A nanobody against a DUF4398 domain-containing protein, one substitution at a time

An arginine on a helix is the most distinctive feature of this site. It carries a positive charge, and two neighbouring tyrosines offer broad aromatic faces close by. A binder that settles here has to satisfy both the charge and the rings.

The target is a DUF4398 domain-containing protein from Pseudomonadota, and the sequence used may be only one domain of it. The binder is a nanobody, a single antibody domain that reaches its target mainly through three loops, CDR1 to CDR3. All the structures here are computed models, and whether each change helps or hurts binding is likewise a computer prediction that no experiment has checked.

Target sequence: MSLDYRKECMMNPDVNGTPTYELAETGKHDLASMLACCAAEADSYWRQAEGERQCAAPYYFERAAILLRKAKDYSGEIDICERWKAIANDYKRQPMVKARQAALVHKGPRAEAILARLKKAKELVRKEKVARVKQAR
Starting nanobody: QVQLQESGGGLVQAGGSLRLSCAASGSISSIYETGWYRQAPGKEREFVAAINVHDDIYYADSVKGRFTISRDNAKNTVYLQMNSLKPEDTAVYYCAVRRYSSILFRYWGQGTQVTVSS

Computed backbone of the complex, before any changes:
Amino acid sequence: MSLDYRKECMMNPDVNGTPTYELAETGKHDLASMLACCAAEADSYWRQAEGERQCAAPYYFERAAILLRKAKDYSGEIDICERWKAIANDYKRQPMVKARQAALVHKGPRAEAILARLKKAKELVRKEKVARVKQAR
Amino acid sequence: QVQLQESGGGLVQAGGSLRLSCAASGSISSIYETGWYRQAPGKEREFVAAINVHDDIYYADSVKGRFTISRDNAKNTVYLQMNSLKPEDTAVYYCAVRRYSSILFRYWGQGTQVTVSS
Repeated sequence: MSLDYRKECMMNPDVNGTPTYELAETGKHDLASMLACCAAEADSYWRQAEGERQCAAPYYFERAAILLRKAKDYSGEIDICERWKAIANDYKRQPMVKARQAALVHKGPRAEAILARLKKAKELVRKEKVARVKQAR
Repeated sequence: QVQLQESGGGLVQAGGSLRLSCAASGSISSIYETGWYRQAPGKEREFVAAINVHDDIYYADSVKGRFTISRDNAKNTVYLQMNSLKPEDTAVYYCAVRRYSSILFRYWGQGTQVTVSS
């Protein structure tokens, strides 16, 4: 992988050319915008060369999870939190993180809040399924 | 282009405190994340703390609870308050930034020496 390719493929998370941080300035309460930001962040993360990955921003994943919970879309909340969890689990194993040369993004309060949301969302899906079974009887 | 100037280093006894400053100038509107790194003689550079535009704050385990990173946007300055200093904290401390357009920290200060005597 050439140095020029890496510089050109330093994937700024963006949605159709608009950086994720710009979309969040006015769209942090809009679910579609925050989901698009999550997709851009995840794409940028996984496109980085294995072993050289900088972490995705957890901010957008937490925002999307909050909005999905508010909409009572608990399965959607699980999906977005699982996407963050996969990134965090990969990031913590990157050589620069293991060597203490990079920020511990996976251990920050927002990153941990997403994992707590995942646990709660799974409980809410179970309660929703139980309620549907009771109602169908 | 971003220019960074660290200040606030010095000699301090164990248990003491120092506050480091990282003043940014130039194309500062594109800064996404500011971090502090340190390098002791004979060791690899290691992460200390970082703050991004979303006010996400990260610390290395070795400094958590003792160091505090903060930002003053009016002064374009990021601070590292270092309390309960130990001899193991002795290093050259660097601030570094990365922009939204880069996943790499491309702009580094010259460093400031922190020496903690026992």

Residues are numbered sequentially along each chain, not by an antibody scheme. The arginine is the target's Arg110, and the tyrosines are its Tyr59 and Tyr60. In the starting model, the nanobody's CDR2 covers them: Asp56 forms a salt bridge with Arg110, while His54 packs against both tyrosines, hydrogen-bonds to Tyr60 and uses its backbone to hydrogen-bond to Arg110. Beside them, Tyr58 lies against the target's Ala103, Val105 and Gly108. CDR3 reaches another part of the surface, where Tyr100 packs on Tyr21 and Ile103 sits against Gln48 and Gln54. The framework helps too, with Glu46 pairing with Arg100 and Asp61 with Lys107.

What does R99L do, swapping a charged CDR3 side chain for a greasy one? It brings a large predicted loss, so the starting design remains the best design so far. Arg99 has no steady contact with the target in the starting model, and the mutant's model does not settle on a trustworthy pose. The contacts therefore leave this result unexplained.

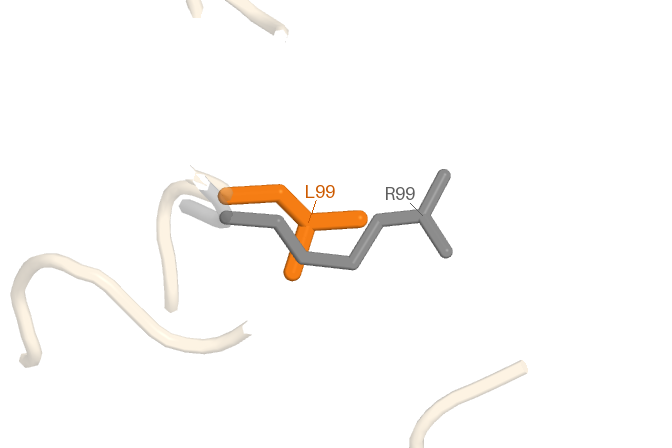
R99L, with the old side chain in gray and the new one in orange; no target residue (these would be blue) is close enough to be drawn. Each close-up shows one of several predicted models, with close polar atoms joined by dashes; the discussion ignores those that don't recur across predictions.

What if CDR2 loses its negative charge through D56I? The answer is a predicted loss, and Asp56 is kept. Asp56 packs on Arg110 and forms a salt bridge with it. Isoleucine has no charge to offer, which probably explains the result, although the mutant's pose is too uncertain to show what replaces the contact.

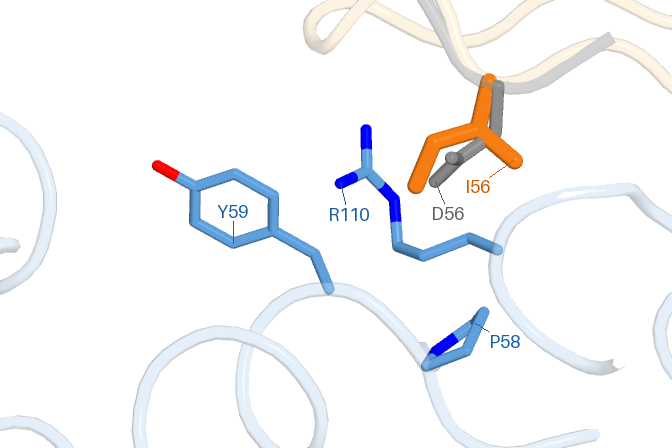
D56I, laid onto the earlier design's pose, with the target's Pro58, Tyr59 and Arg110.

Can a larger aromatic ring serve at position 58, as in Y58W? The prediction is a large loss, and the starting design still leads. Tyr58 packs against Ala103, Val105 and Gly108, a stretch of mostly small target residues. Tryptophan may be too bulky for that space, but no reliable pose emerges to test the idea.

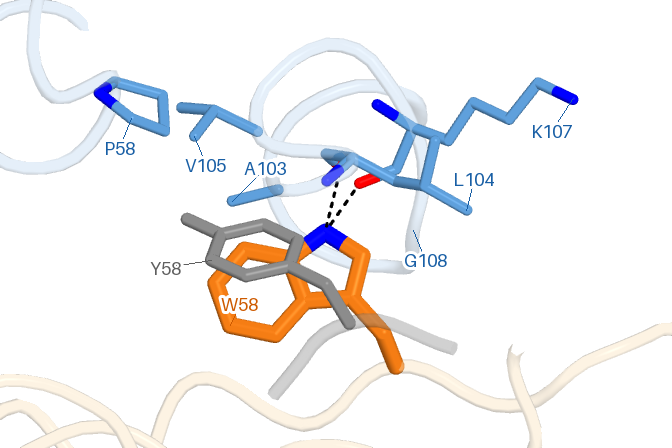
Y58W, with the target's Pro58, Ala103, Leu104, Val105, Lys107 and Gly108.

How does CDR3 fare when a big ring becomes a small polar group, Y100S? Here the model predicts a large gain, and this mutant becomes the best design so far. Tyr100 had packed on the target's Tyr21. Ser100 instead packs on Asn12 and hydrogen-bonds to it, a natural pairing of two polar side chains. The pose also shifts: Ser101 now hydrogen-bonds to Glu41, and Ser102 packs on Pro13 and hydrogen-bonds to Ser44, while Ile103 gives up its packing on Gln54. The smaller side chain may be what lets the loop sit this way.

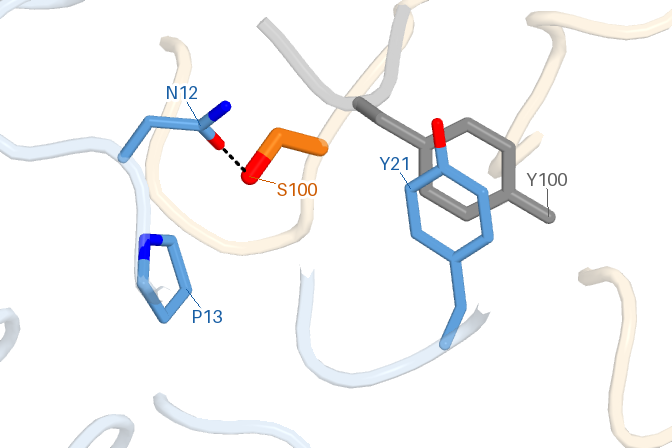
Y100S, with the target's Asn12, Pro13 and Tyr21.

Does the acid at position 56 work equally well when it is one carbon longer, as in D56E? No: this is a large predicted loss, and Asp56 stays. The charge is unchanged, yet Glu56 makes no steady contact with the target, so the bridge to Arg110 is gone. As the pose shifts, His54 loses its packing on Tyr60 and its backbone hydrogen bond to Arg110, and Tyr58 loses Gly108. Charge alone seems not to be enough here; the length of the side chain appears to matter as well.

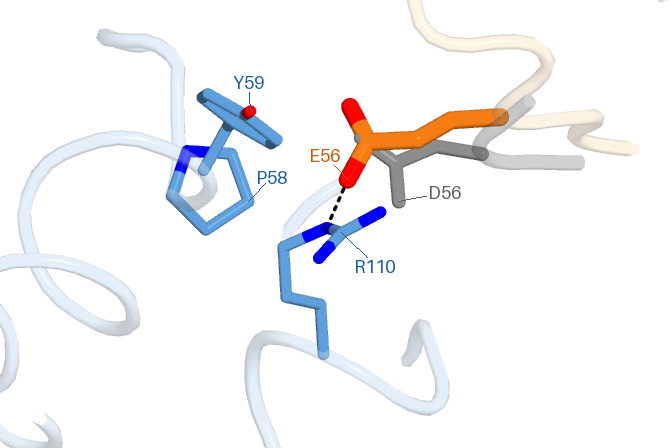
D56E, with the target's Pro58, Tyr59 and Arg110.

What follows from trimming a CDR3 leucine slightly, L104V? A predicted loss follows, and the binder's Leu104 is retained. It had packed on the target's Glu8 and Gln54, with its backbone hydrogen-bonded to Glu8. Val104 keeps no steady contact, perhaps because the shorter side chain fills less space. The neighbouring serines rearrange: Ser100 packs on Tyr21, Ser101 hydrogen-bonds to Asn12 through its backbone, and Ser102 hydrogen-bonds to Glu8. In exchange, their earlier contacts with Glu41, Pro13 and Ser44 disappear.

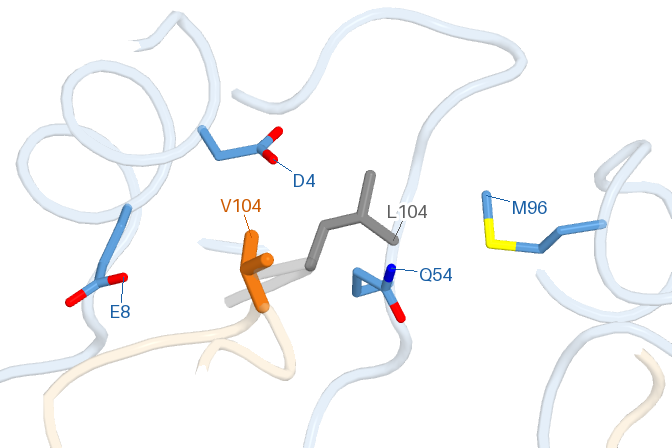
L104V, with the target's Asp4, Glu8, Gln54 and Met96.

Could a smaller, more polar ring take over at position 58, through Y58H? This mutant shows a predicted loss, so it is not carried forward. In the best design so far, Tyr58 packs on the target's Ala103, Leu104, Val105 and Gly108. His58 instead packs on Arg132 and hydrogen-bonds to it, in a different overall pose. The new polar contact evidently does not make up for the surface left behind.

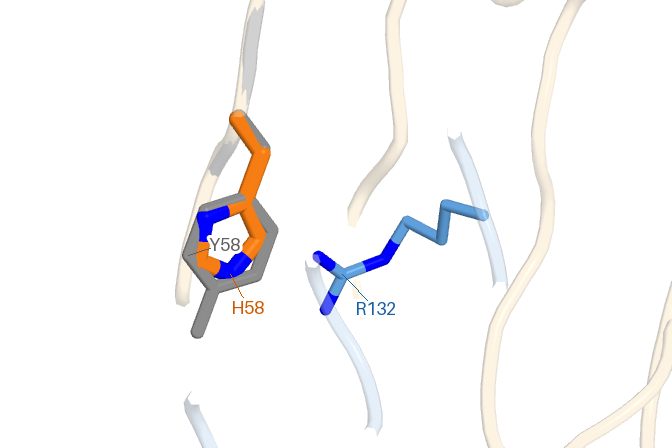
Y58H, with the old binder laid onto the new pose and the target's Arg132.

And if only the tyrosine's hydroxyl is removed, with Y58F? Again there is a predicted loss, and Tyr58 remains. Phe58 also ends up packing on Arg132 in a different pose, away from the patch that Tyr58 covers. Phenylalanine keeps the size of the ring, so the hydroxyl's polarity may matter, but the contacts list no hydrogen bond from Tyr58 that would prove it.

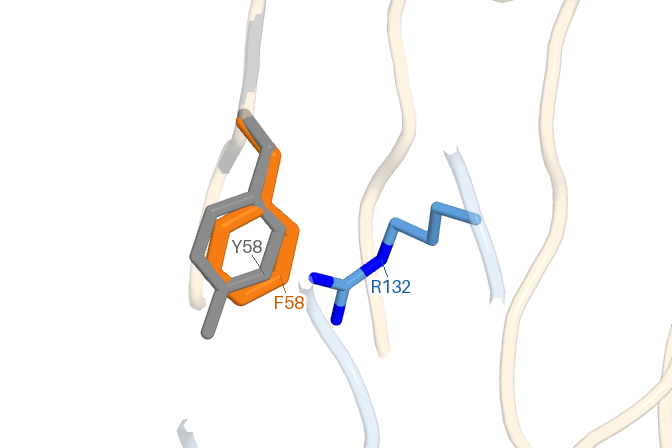
Y58F, with the old binder laid onto the new pose and the target's Arg132.

What happens when three substitutions arrive together, H54W in CDR2 with F105E and R106Y in CDR3? Together they give a predicted loss, and none is kept. Trp54 packs on Tyr21, Ala24, Tyr59 and Tyr60, but the hydrogen bonds from His54 to Tyr60 and Arg110 are lost. Phe105 had only grazed Tyr5 and Glu8, and Glu105 makes no steady contact. Tyr106 gains a hydrogen bond to Gln54, where Arg106 had made only slight contact. With three changes at once, the loss cannot be pinned on any one of them.

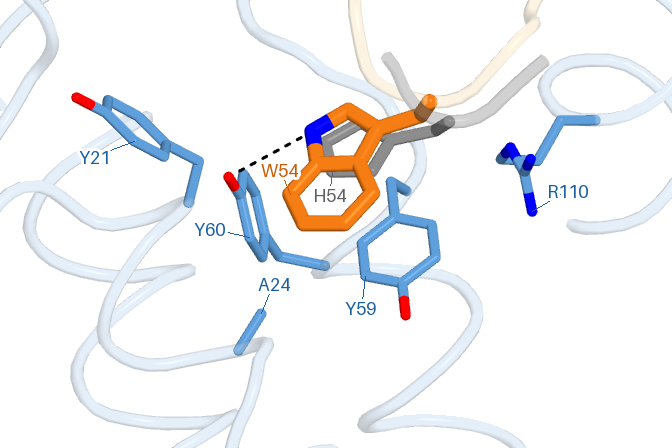
H54W, from the mutant that also carries F105E and R106Y, with the target's Tyr21, Ala24, Tyr59, Tyr60 and Arg110.

Would a longer, charged side chain suit position 100, as in S100E? The model predicts a large loss, leaving Ser100 in place. Ser100 is small and neutral, and it both packs on and hydrogen-bonds to Asn12. Glutamate's added bulk and negative charge probably fit poorly there, though the mutant yields no dependable pose to confirm it.

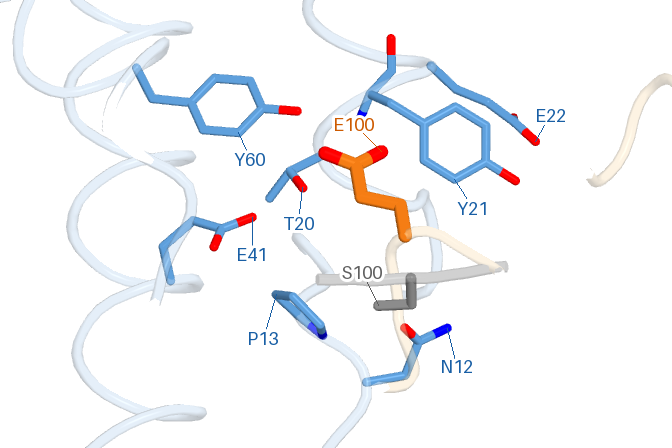
S100E, laid onto the earlier design's pose, with the target's Asn12, Pro13, Thr20, Tyr21, Glu22, Glu41 and Tyr60.

How does position 54 respond to a purely aromatic side chain, H54F, on its own? It responds with a predicted gain, and H54F joins Y100S in the best design so far. Phe54 packs on Tyr21 and Ala24 as well as Tyr59 and Tyr60. The cost is His54's hydrogen bond to Tyr60 and its backbone hydrogen bond to Arg110, and Ser102 also loses its hydrogen bond to Ser44. A greasy ring among tyrosines is a sound chemical match, and the wider packing may outweigh the lost polar contacts.

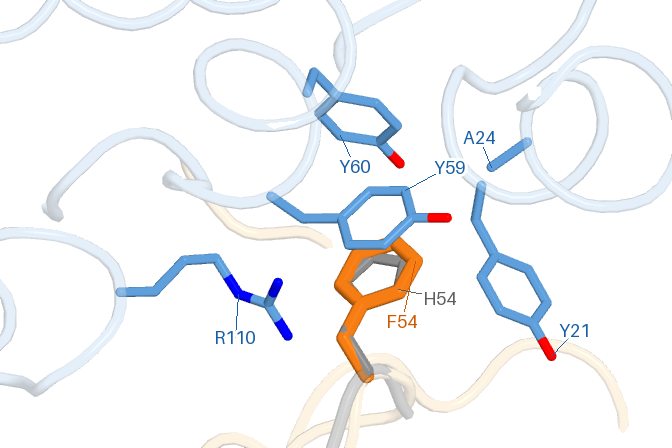
H54F, with the target's Tyr21, Ala24, Tyr59, Tyr60 and Arg110.

What if CDR3 is changed at three positions, R99L, S101N and S102N? The set earns a predicted gain, and all three substitutions are carried forward. Arg99 had by now formed a salt bridge with Glu8, and Leu99 gives that up. Asn101 only brushes Tyr5, Cys9 and Asn12, in place of Ser101's hydrogen bond to Glu41. Asn102 does more: it packs on Tyr5, Glu8 and Cys9, and its side chain hydrogen-bonds to the backbone of Tyr5 and Cys9, whereas Ser102 had packed on Ser44. The pose shifts, and the binder's Tyr32 now packs on Tyr21, Asp61 bridges to Lys107, and Ile103 hydrogen-bonds to Asn12 through its backbone. Some packing is lost, by Tyr32 on Ala57, Phe54 on Ala24 and Ser100 on Asn12. Asn102's polar contacts are a plausible source of the gain, but the trio was tested only as a set.

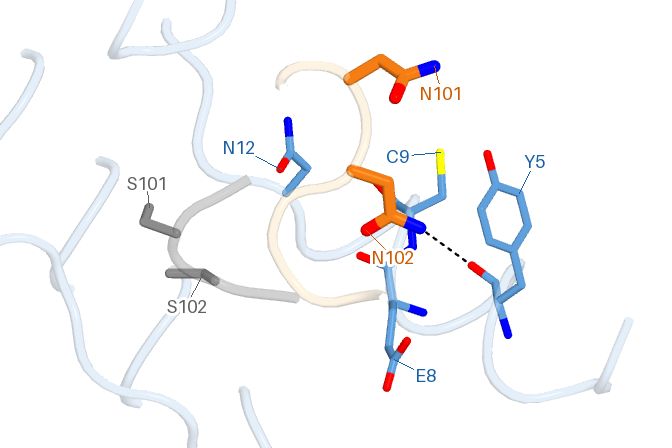
S102N and S101N, with the old binder laid onto the new pose and the target's Tyr5, Glu8, Cys9 and Asn12.

Does position 105 need its aromatic ring, or will F105L do? The prediction is essentially unchanged, so the best design so far keeps Phe105. Phe105 packs on Tyr5, and Leu105 makes no steady contact. Asn101 gains a backbone hydrogen bond to Asn12, while Asp61 loses its bridge to Lys107 and Asn102 loses its packing on Tyr5 and Glu8. On balance, this ring seems to contribute little.

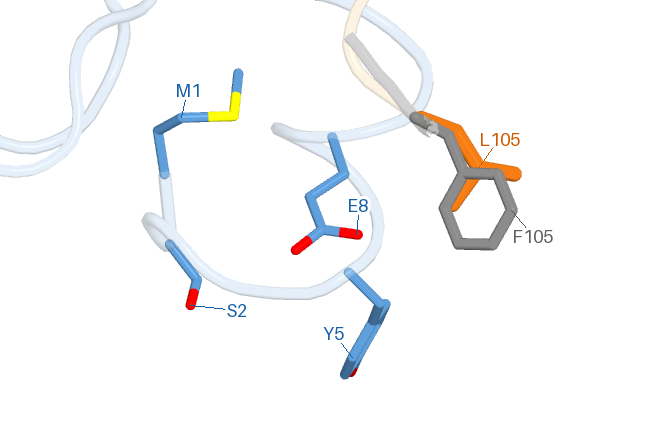
F105L, with the target's Met1, Ser2, Tyr5 and Glu8.

Can a greasy, flexible side chain replace the asparagine, as in N102M? It cannot without a predicted loss, and Asn102 stays. Met102 packs on a different set of target residues: Pro13, Glu41, Ser44, Tyr45, Cys55 and Ala56. Methionine is poorly suited to replacing asparagine's hydrogen bonds to the backbone of Tyr5 and Cys9, which may explain the result. Arg98 gains a hydrogen bond to Gln54, but Tyr32 loses Tyr21, and the backbone hydrogen bonds of Ile103 to Asn12 and Leu104 to Gln54 vanish.

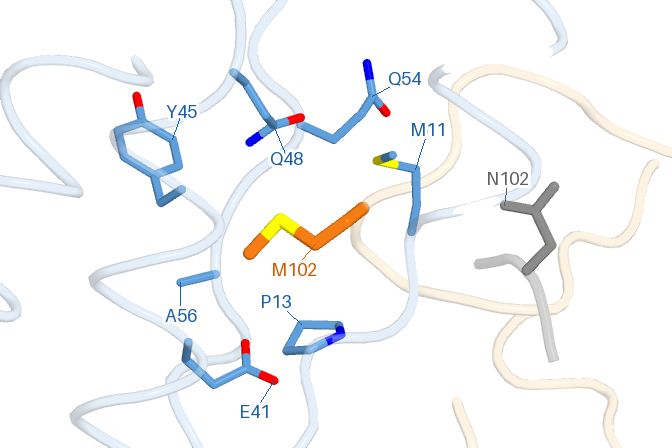
N102M, with the old binder laid onto the new pose and the target's Met11, Pro13, Glu41, Tyr45, Gln48, Gln54 and Ala56.

Is an aromatic ring needed in CDR1, or does Y32M serve as well? The model gives a predicted loss, and Tyr32 is kept. Met32 still packs on the target's Tyr21, so the direct contact survives, but without ring-to-ring character. Ser100 gains a backbone hydrogen bond to Asn12, while Asn102 loses its packing on Glu8, Ile103 its backbone hydrogen bond to Asn12, and Leu104 its packing on Met11. The weaker CDR3 contacts may matter as much as the lost ring.

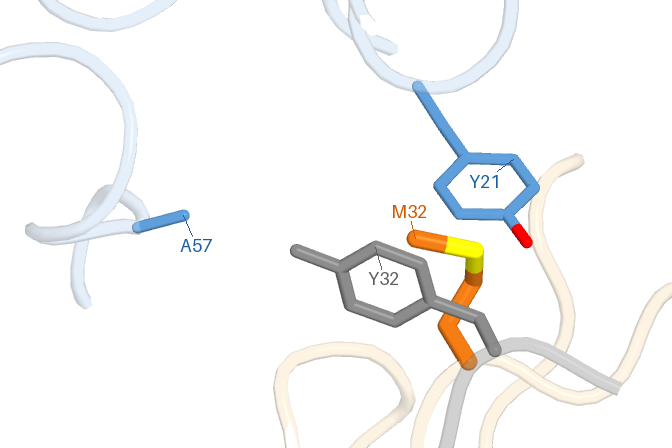
Y32M, with the target's Tyr21 and Ala57.

What does a positive charge do at position 54, with F54R? It causes a large predicted loss, and Phe54 holds its place. Phe54 packs on Tyr21, Tyr59 and Tyr60, and its backbone hydrogen-bonds to Arg110. An arginine here gives up the greasy ring and puts a second positive charge near Arg110, a likely source of repulsion, though no reliable pose is available to show it.

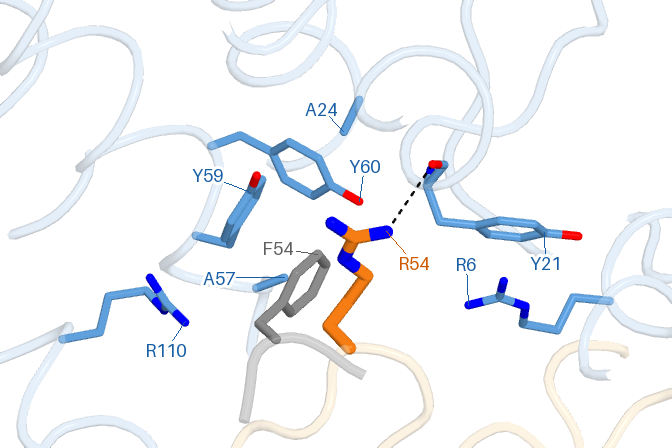
F54R, with the target's Arg6, Tyr21, Ala24, Ala57, Tyr59, Tyr60 and Arg110.

The best design overall is therefore the one carrying H54F, R99L, Y100S, S101N and S102N, with a large predicted gain over the starting nanobody and a confidently modelled interface.

Final nanobody: QVQLQESGGGLVQAGGSLRLSCAASGSISSIYETGWYRQAPGKEREFVAAINVFDDIYYADSVKGRFTISRDNAKNTVYLQMNSLKPEDTAVYYCAVRLSNNILFRYWGQGTQVTVSS

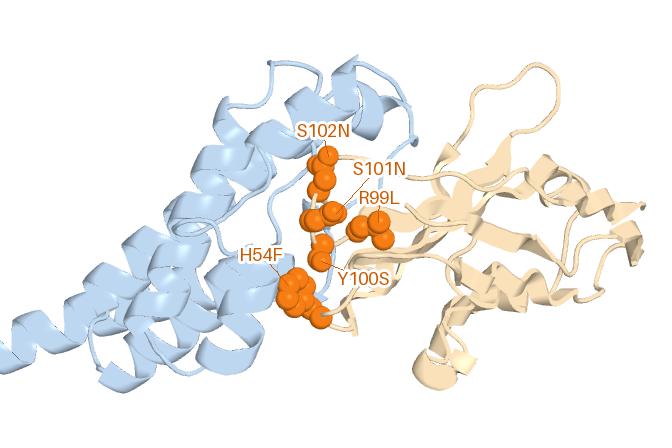
The whole final complex, with the target in pale blue, the binder in pale orange and the side chains that differ from the start shown as orange spheres.

What, then, does this target want from a binder? Around Arg110, the predictions favor aspartate at position 56; both the uncharged isoleucine and the longer glutamate lose. Next to it, position 54 favors phenylalanine against Tyr21, Tyr59 and Tyr60, and arginine should be avoided. Tryptophan there remains unresolved, because it was tried only alongside two other changes. Position 58 favors tyrosine over the target's Ala103, Val105 and Gly108, since tryptophan, histidine and phenylalanine all lose.

In CDR3, position 100 favors a small polar serine over tyrosine or glutamate. Position 102 favors asparagine over methionine, consistent with its hydrogen bonds to the backbone of Tyr5 and Cys9, though its advantage over serine was never tested alone. Leucine is preferred to valine at position 104, and position 105 accepts phenylalanine or leucine about equally. R99L loses on the starting design yet belongs to a winning trio later, so its own value, like that of S101N, remains open. In CDR1, tyrosine at position 32 is preferred to methionine against Tyr21. Overall, the predictions favor a well-placed acid for Arg110, aromatic rings for the tyrosines, and compact polar side chains where CDR3 meets the region around Tyr5, Cys9 and Asn12.